# A nanobody interface on CD209 antigen-like protein E

The binder covers a surface of CD209 antigen-like protein E, from Cyprinoidei, where helices meet loops from both ends of the target chain. Hydrophobic side chains lie here among charged residues and exposed backbone. The binder is a nanobody, and numbering is sequential along each chain shown.

Target sequence: MKNWSDSRQFCRDHGADLVIIKSKEKQSRVYSFIKENMGVSVWIGLSDIEIEGNMKWVDNSPLKEGFWLKGEPNDNGGNEDCVLMNTNPDLNNWNDISCSEKGRILCE

Starting nanobody: QVQLQESGGGLVQAGGSLRLSCAASGNTSLIYFMGWYRQAPGKEREFVAGISPFGPRYADSVKGRFTISRDNAKNTVYLQMNSLKPEDTAVYYCAAFVVFSENAYWGQGTQVTVSS

Computed backbone of the complex, before any changes:
């Protein structure tokens, strides 16, 4: 397991990047994949590392539609937020956490 | 453990077509991404195209000319290369990512040469 930046670097070292989710259709496909094959939370390619409070995808596009856990995003303890997708079946399953936390890699 | 074997390289005239194959063996059920990379003499290896459960991706330099596809029953990915240019000359490598692995698996490479 790696932090967000190291996870991104692994993907980028191989010509890929962390997964991007800009539609409900994509959200459903990524959820199904992690539920069926991993059973754990994964990093997605969304953070506010570049500009605090400004979530951006790894392709530099801004966040438009989010699939947040109820009450998220909320960063009570930090300025650097990276996004995990968990296995909650209602498809509102993103959580913002410190980018220094460790998570599983999913490249695309 | 995954093993990858590329095939389909060769010599072709500019404007022509080739189809590359990458056959995977071993623990192939764990593979979630397969991709093609190329390395020209004196240059760094670069991404060409990849396919995951979430769809295909292409480098800008090959969009519209190359198509990646996957046959899950054969654990094989294909790269259809059309409208080939001398600049496409390189050794083409297949790579795979497996779930929970922090390492990529690589094939031996296949030479593609595009004559003008």
């Amino acid at each position: 397991m790696k932090n967000w930046s190291d996870s991104r670097q692994f993907c980028r070292d191989h010509g890929a990047d962390l997964v991007i989710i800009k539609s409900k259709e994509k959200q459903s496909r990524v959820y199904s994949f992690i539920k069926e094959n991993m059973g754990v939370s994964v990093w997605i390619g969304l953070s506010d590392i570049e500009i605090e409070g400004n979530m951006k995808w790894v392709d530099n596009s801004p966040l438009k539609e989010g699939f947040w856990l109820k009450g998220e995003p909320n960063d009570n303890g930090g300025n650097e937020d990276c996004v995990l997708m968990n296995t909650n079946p209602d498809l509102n399953n993103w959580n913002d956490i410190s980018c220094s936390e460790k998570g599983r890699i999913l490249c695309e | 453990q995954v093993q990858l074997q590329e095939s389909g390289g060769g010599l072709v005239q500019a404007g022509g077509s080739l189809r590359l194959s990458c056959a995977a063996s071993g623990n192939t059920s764990l593979i979630y991404f397969m991709g093609w990379y190329r390395q020209a003499p004196g240059k760094e290896r670069e991404f060409v195209a990849g396919i995951s459960p979430f769809g295909p991706r292409y480098a800008d330099s090959v969009k519209g000319r190359f198509t990646i596809s996957r046959d899950n029953a054969k654990n094989t990915v294909y790269l259809q290369m059309n409208s080939l240019k001398p600049e496409d000359t390189a050794v083409y490598y297949c790579a795979a990512f497996v779930v929970f692995s922090e390492n990529a698996y690589w094939g031996q490479g296949t030479q593609v040469t595009v004559s003008s």

All structures and effects described here are computed, and none has been confirmed by experiment. Each step makes one or more replacements in the reference, the best design so far, and is compared with it.

## The central patch and its borders

What Tyr32His/Ser52Gly/Pro53Asp does in step 1 is sharply reduce predicted binding. In the reference, binder Tyr32 lies against target Phe33, Leu106 and Cys107 and hydrogen-bonds to the Cys107 backbone. Binder Pro53 also rests on target Phe33, while Ser52 only grazes target Glu108. The variant has no reliable pose, so its contacts are unknown. A shorter ring and a new charge beside a hydrophobic patch could both hurt, but their effects cannot be separated from that of the glycine.

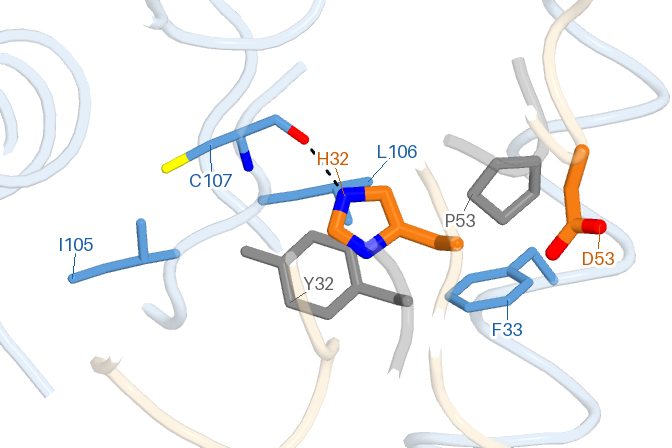
Tyr32His and Pro53Asp near target Phe33, Leu106 and Cys107, with old side chains gray, new ones orange and target residues blue. Throughout, dashed lines are the polar contacts of just the one model drawn; the text counts only contacts that most of the models share.

Following Ala104Glu in step 2, the nanobody is predicted to bind much more weakly. This CDR3 alanine only brushes target Phe10 and His14, and the glutamate variant cannot be placed with confidence. A longer, charged side chain may find neither room nor enough water there, so even a light contact can mark a restrictive position.

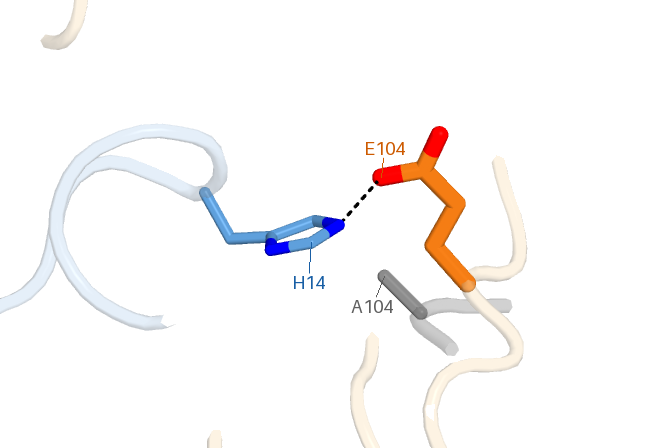
Ala104Glu beside target His14.

Phe54Leu, step 3, is likely a setback. In CDR2, Phe54 reaches target Val19, Lys26, Val30, Phe33, Leu106 and Glu108. With leucine, the binding arrangement becomes uncertain. Since leucine is also hydrophobic, the site probably depends on the size and flat shape of the phenyl ring.

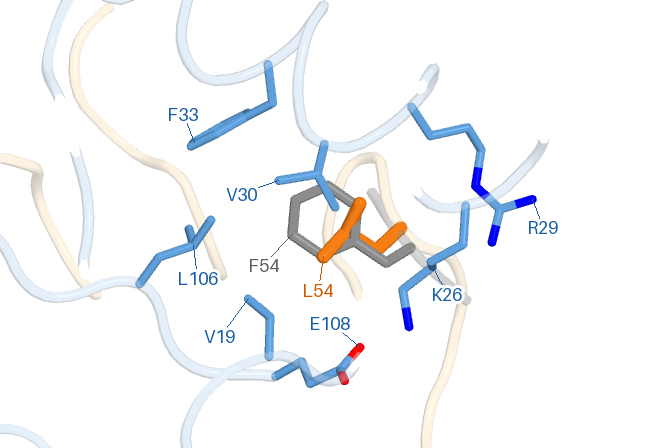
Phe54Leu among target Val19, Lys26, Val30, Phe33, Leu106 and Glu108.

Step 4, Ser52Asp, probably makes a worse binder. This CDR2 serine sits just within reach of target Glu108, and no dependable pose emerges with aspartate. Repulsion between neighbouring carboxylates is a plausible cause.

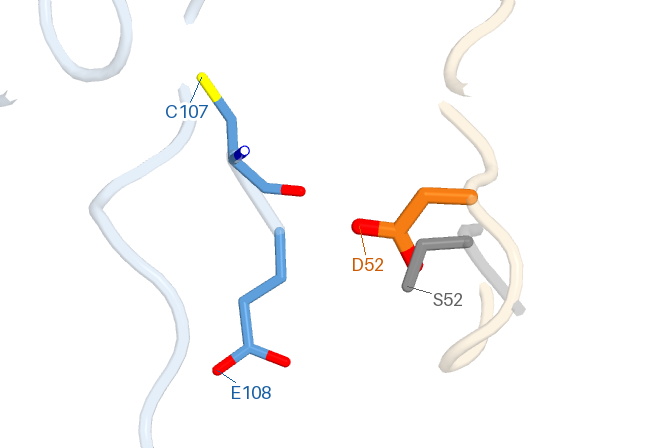
Ser52Asp near target Cys107 and Glu108.

The Phe33Asn/Phe54Val/Val99Met variant of step 5 is expected to bind far less tightly than the reference. It removes the binder's Phe33 ring from target Glu108, shrinks the side chain at 54, and lengthens the one at 99, where valine meets target Phe33 and Met38. Its placement is unresolved. Valine at 54 may leave the site underfilled, though the other replacements could matter as much.

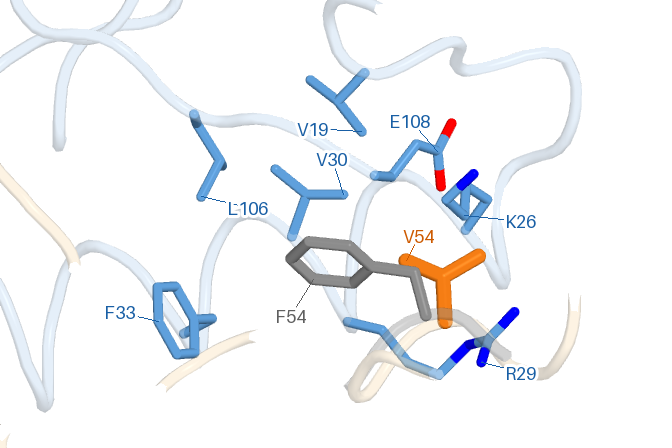
Phe54Val, with the variant laid onto the earlier design's pose, near target Val19, Val30, Phe33 and Leu106.

## The polar rim

What Arg57Ile does in step 6 is lower predicted binding. Arg57, in CDR2, hydrogen-bonds to the backbone of target Gly15 and Glu108. An isoleucine side chain cannot donate such bonds and brings no positive charge to this acidic edge, which may explain why the variant finds no convincing pose.

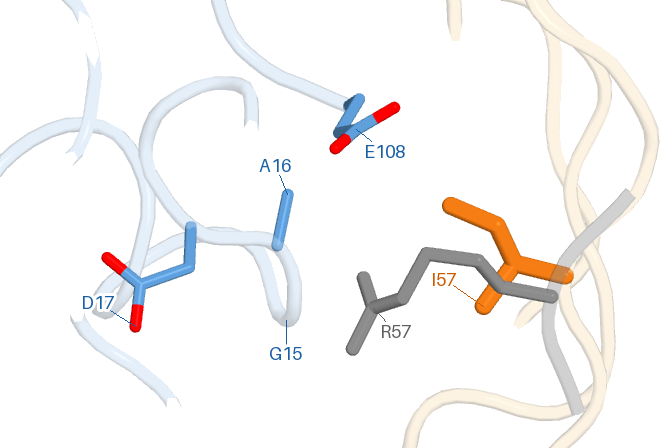
Arg57Ile near target Gly15, Ala16, Asp17 and Glu108.

Following Glu102Pro in step 7, modelled binding is weaker. This CDR3 glutamate hydrogen-bonds to the backbone of target Met1 and lies along target Lys2, forming a salt bridge with it. Proline removes the charge and constrains the loop. With no trustworthy pose to inspect, either effect could be responsible.

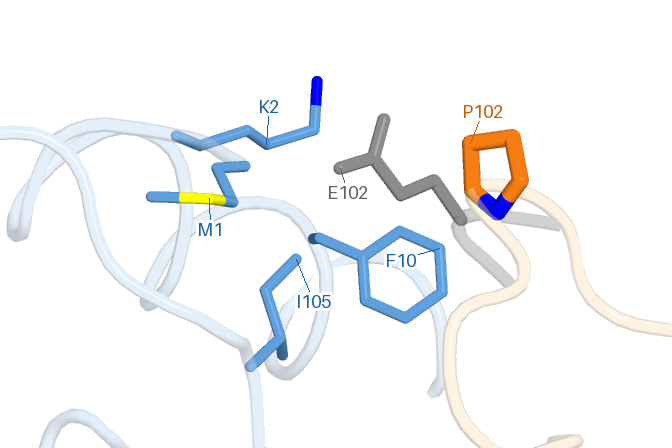
Glu102Pro near target Met1, Lys2, Phe10 and Ile105.

Arg57Pro, step 8, is likely a loss. The complex is again poorly defined. Like isoleucine, proline cannot reproduce arginine's hydrogen bonds to target Gly15 and Glu108, and it may also distort the binder's backbone.

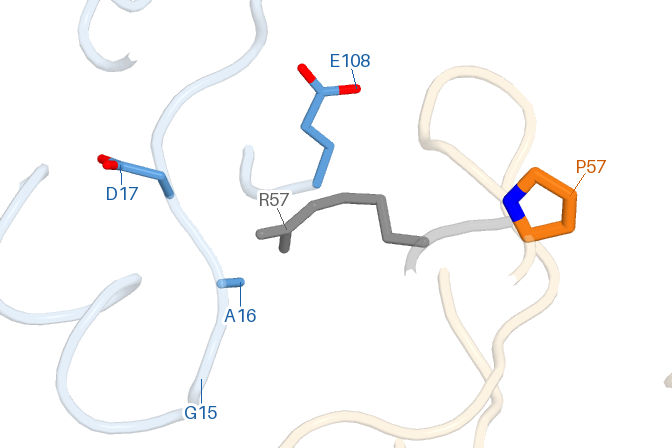
Arg57Pro near target Gly15, Ala16, Asp17 and Glu108.

Step 9, Arg57Lys/Phe100Leu/Asn103Ser, probably makes a better binder, and it becomes the reference. Lysine keeps the positive charge but trades arginine's hydrogen bonds for glancing contacts with target Gly15, Ala16, Asp17 and Glu108. In CDR3, Phe100 lay against target Met38, Val40 and Arg104, of which Leu100 retains Arg104. Ser103 skims target Phe10, as asparagine did.

Elsewhere, binder Phe33 gains contact with target Ala16, the Pro53 backbone hydrogen-bonds to target Arg29, and Glu102 settles against target Met1. A small shift in seating may thus outweigh the lost contacts, but no single replacement can be credited.

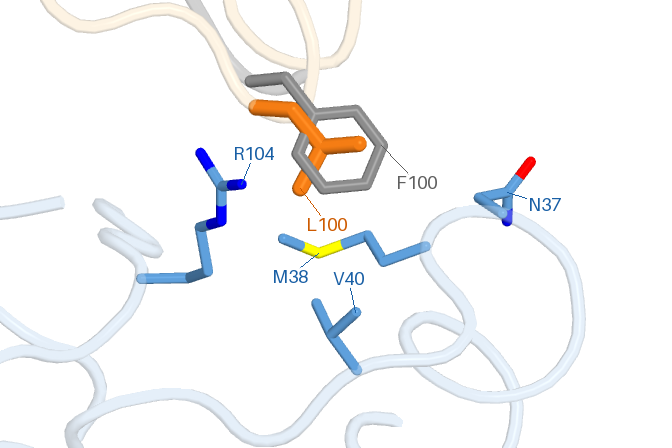
Phe100Leu near target Asn37, Met38, Val40 and Arg104.

## The CDR3 face

Taken alone, Leu100Asp in step 10 is expected to leave the nanobody binding far less tightly than the reference. Leucine rests on target Arg104, whereas the aspartate variant has no credible pose. Aspartate might seem a natural partner for arginine, but the site also includes target Met38 and Val40. It appears to need a nonpolar group against these residues and the arginine's hydrocarbon stem.

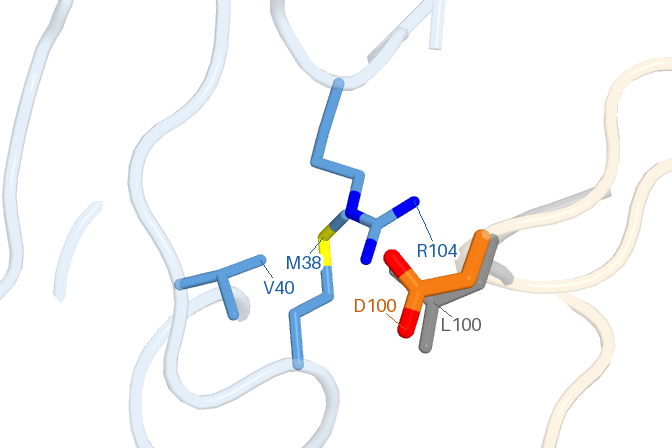
Leu100Asp near target Met38, Val40 and Arg104.

What Phe97Leu does in step 11 is greatly boost predicted binding, and the replacement is carried forward. Both side chains nestle against target Phe10, His14 and Cys107, so the contacts alone do not explain the gain. The smaller, more flexible leucine may fit this space with less strain.

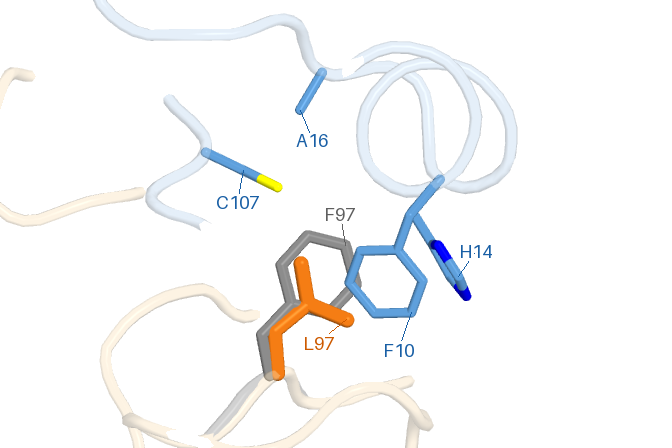
Phe97Leu among target Phe10, His14, Ala16 and Cys107.

## CDR1 and CDR2 against the hydrophobic patch

Following Tyr32Trp/Phe33Gly/Phe54Tyr in step 12, computed binding is much weaker, and the pose is in doubt. Tryptophan enlarges the residue that meets target Leu106 and Cys107. Glycine removes the ring covering target Ala16 and Glu108, and tyrosine at 54 adds a hydroxyl near target Val19 and Val30. Crowding, lost packing or a buried polar group could each contribute.

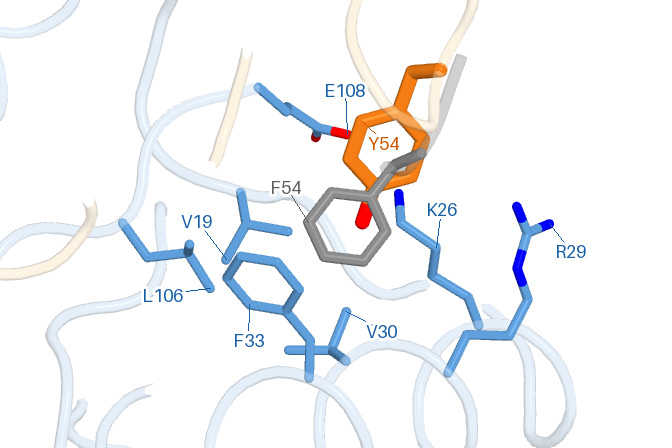
Phe54Tyr among target Val19, Lys26, Arg29, Val30, Phe33 and Leu106.

Tyr32Met/Phe54Lys/Lys57Gln, step 13, is likely a major setback. Methionine lacks the tyrosine's ring and hydroxyl, and lysine at 54 brings a positive charge to a largely hydrophobic site flanked by target Lys26 and Arg29. Glutamine at 57 removes the charge near target Asp17 and Glu108. No firm pose results, and the individual effects remain unknown.

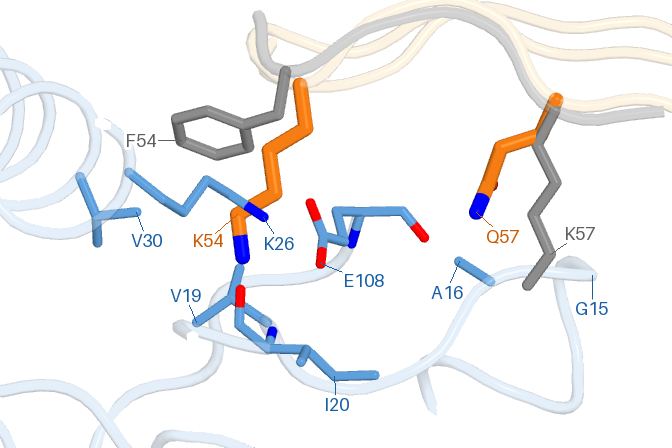
Phe54Lys and Lys57Gln, with the variant laid onto the earlier design's pose, near target Gly15, Val19, Lys26, Val30 and Glu108.

Step 14, Tyr32Arg, probably makes a far worse binder. This isolates position 32, where tyrosine combines packing on target Phe33, Leu106 and Cys107 with a hydrogen bond to the Cys107 backbone. Arginine can donate hydrogen bonds, yet the variant cannot be positioned reliably. The site seems to suit a neutral ring with tyrosine's particular reach, which also fits the histidine, tryptophan and methionine combinations.

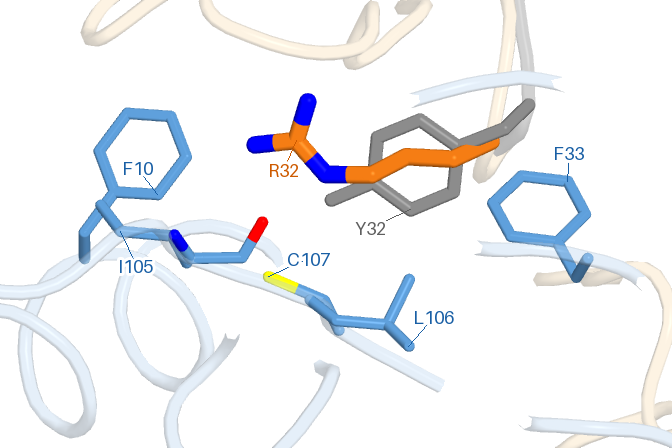
Tyr32Arg near target Phe10, Phe33, Leu106 and Cys107.

## The CDR3 edge and the base of CDR1

Taken alone, the Leu100Phe variant of step 15 may well bind about as tightly as the reference, so leucine stays. Leucine by now touches target Met38 and Arg104, and phenylalanine adds Val40 without a predicted benefit. Either hydrophobic shape seems acceptable. This also suggests that the gain in step 9 owed more to the replacements at 57 or 103, although the background has since changed.

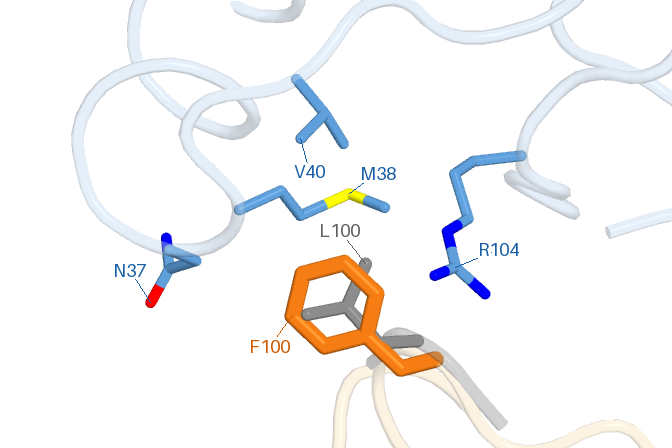
Leu100Phe near target Asn37, Met38, Val40 and Arg104.

What Met34Thr does in step 16 is raise predicted binding, and it is kept. Neither residue makes a persistent contact with the target, so the interface offers no direct explanation. Position 34 usually points into the nanobody's core, where threonine might adjust how CDR1 presents Tyr32 and Phe33.

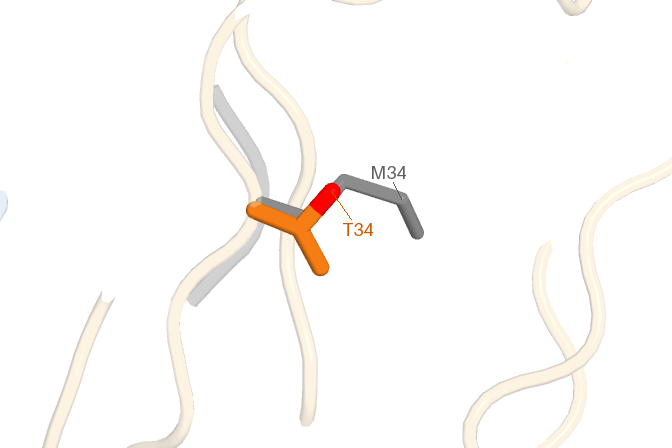
Met34Thr in the binder, with no target residue close enough to be drawn.

## What the target wants from a binder

The best design overall carries Met34Thr/Arg57Lys/Phe97Leu/Phe100Leu/Asn103Ser. It is predicted to bind far better than the starting nanobody, and its modelled interface is confident.

Final nanobody: QVQLQESGGGLVQAGGSLRLSCAASGNTSLIYFTGWYRQAPGKEREFVAGISPFGPKYADSVKGRFTISRDNAKNTVYLQMNSLKPEDTAVYYCAALVVLSESAYWGQGTQVTVSS

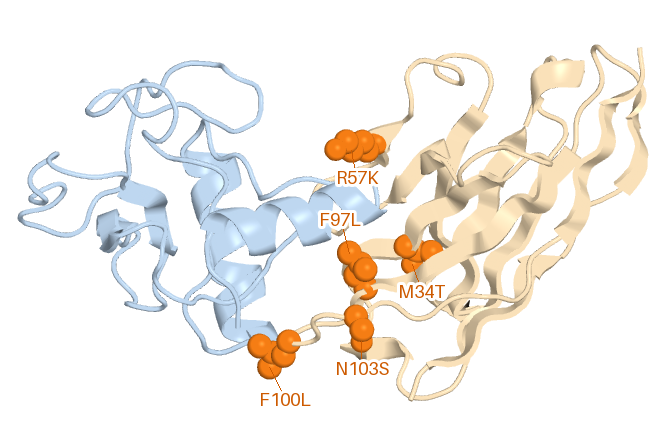
The final complex, with the target pale blue, the binder pale orange and side chains that differ from the start shown as orange spheres.

The predictions favor tyrosine at binder position 32 and phenylalanine at 54, covering the patch around target Phe33 and Leu106, with Tyr32 also bonding to the Cys107 backbone. Binder Pro53 and Val99 adjoin this patch, and binder Phe33 covers target Ala16 and Glu108, though none of these was replaced alone. Framework Tyr37 and Phe47, both untested, meet target His14 and Gly15.

In CDR3, they favor leucine over phenylalanine at 97, either of those at 100, and the small alanine at 104 against target His14. At the rim, they favor glutamate at 102 beside target Met1 and Lys2, and a long, positive hydrogen-bond donor at 57, where the final lysine bonds to the target Gly15 backbone. Behind the interface, threonine is preferred to methionine at 34.

The predictions argue against acidic residues at binder positions 52, 100 and 104, arginine at 32, a smaller side chain at 54, isoleucine at 57, and proline at 57 or 102.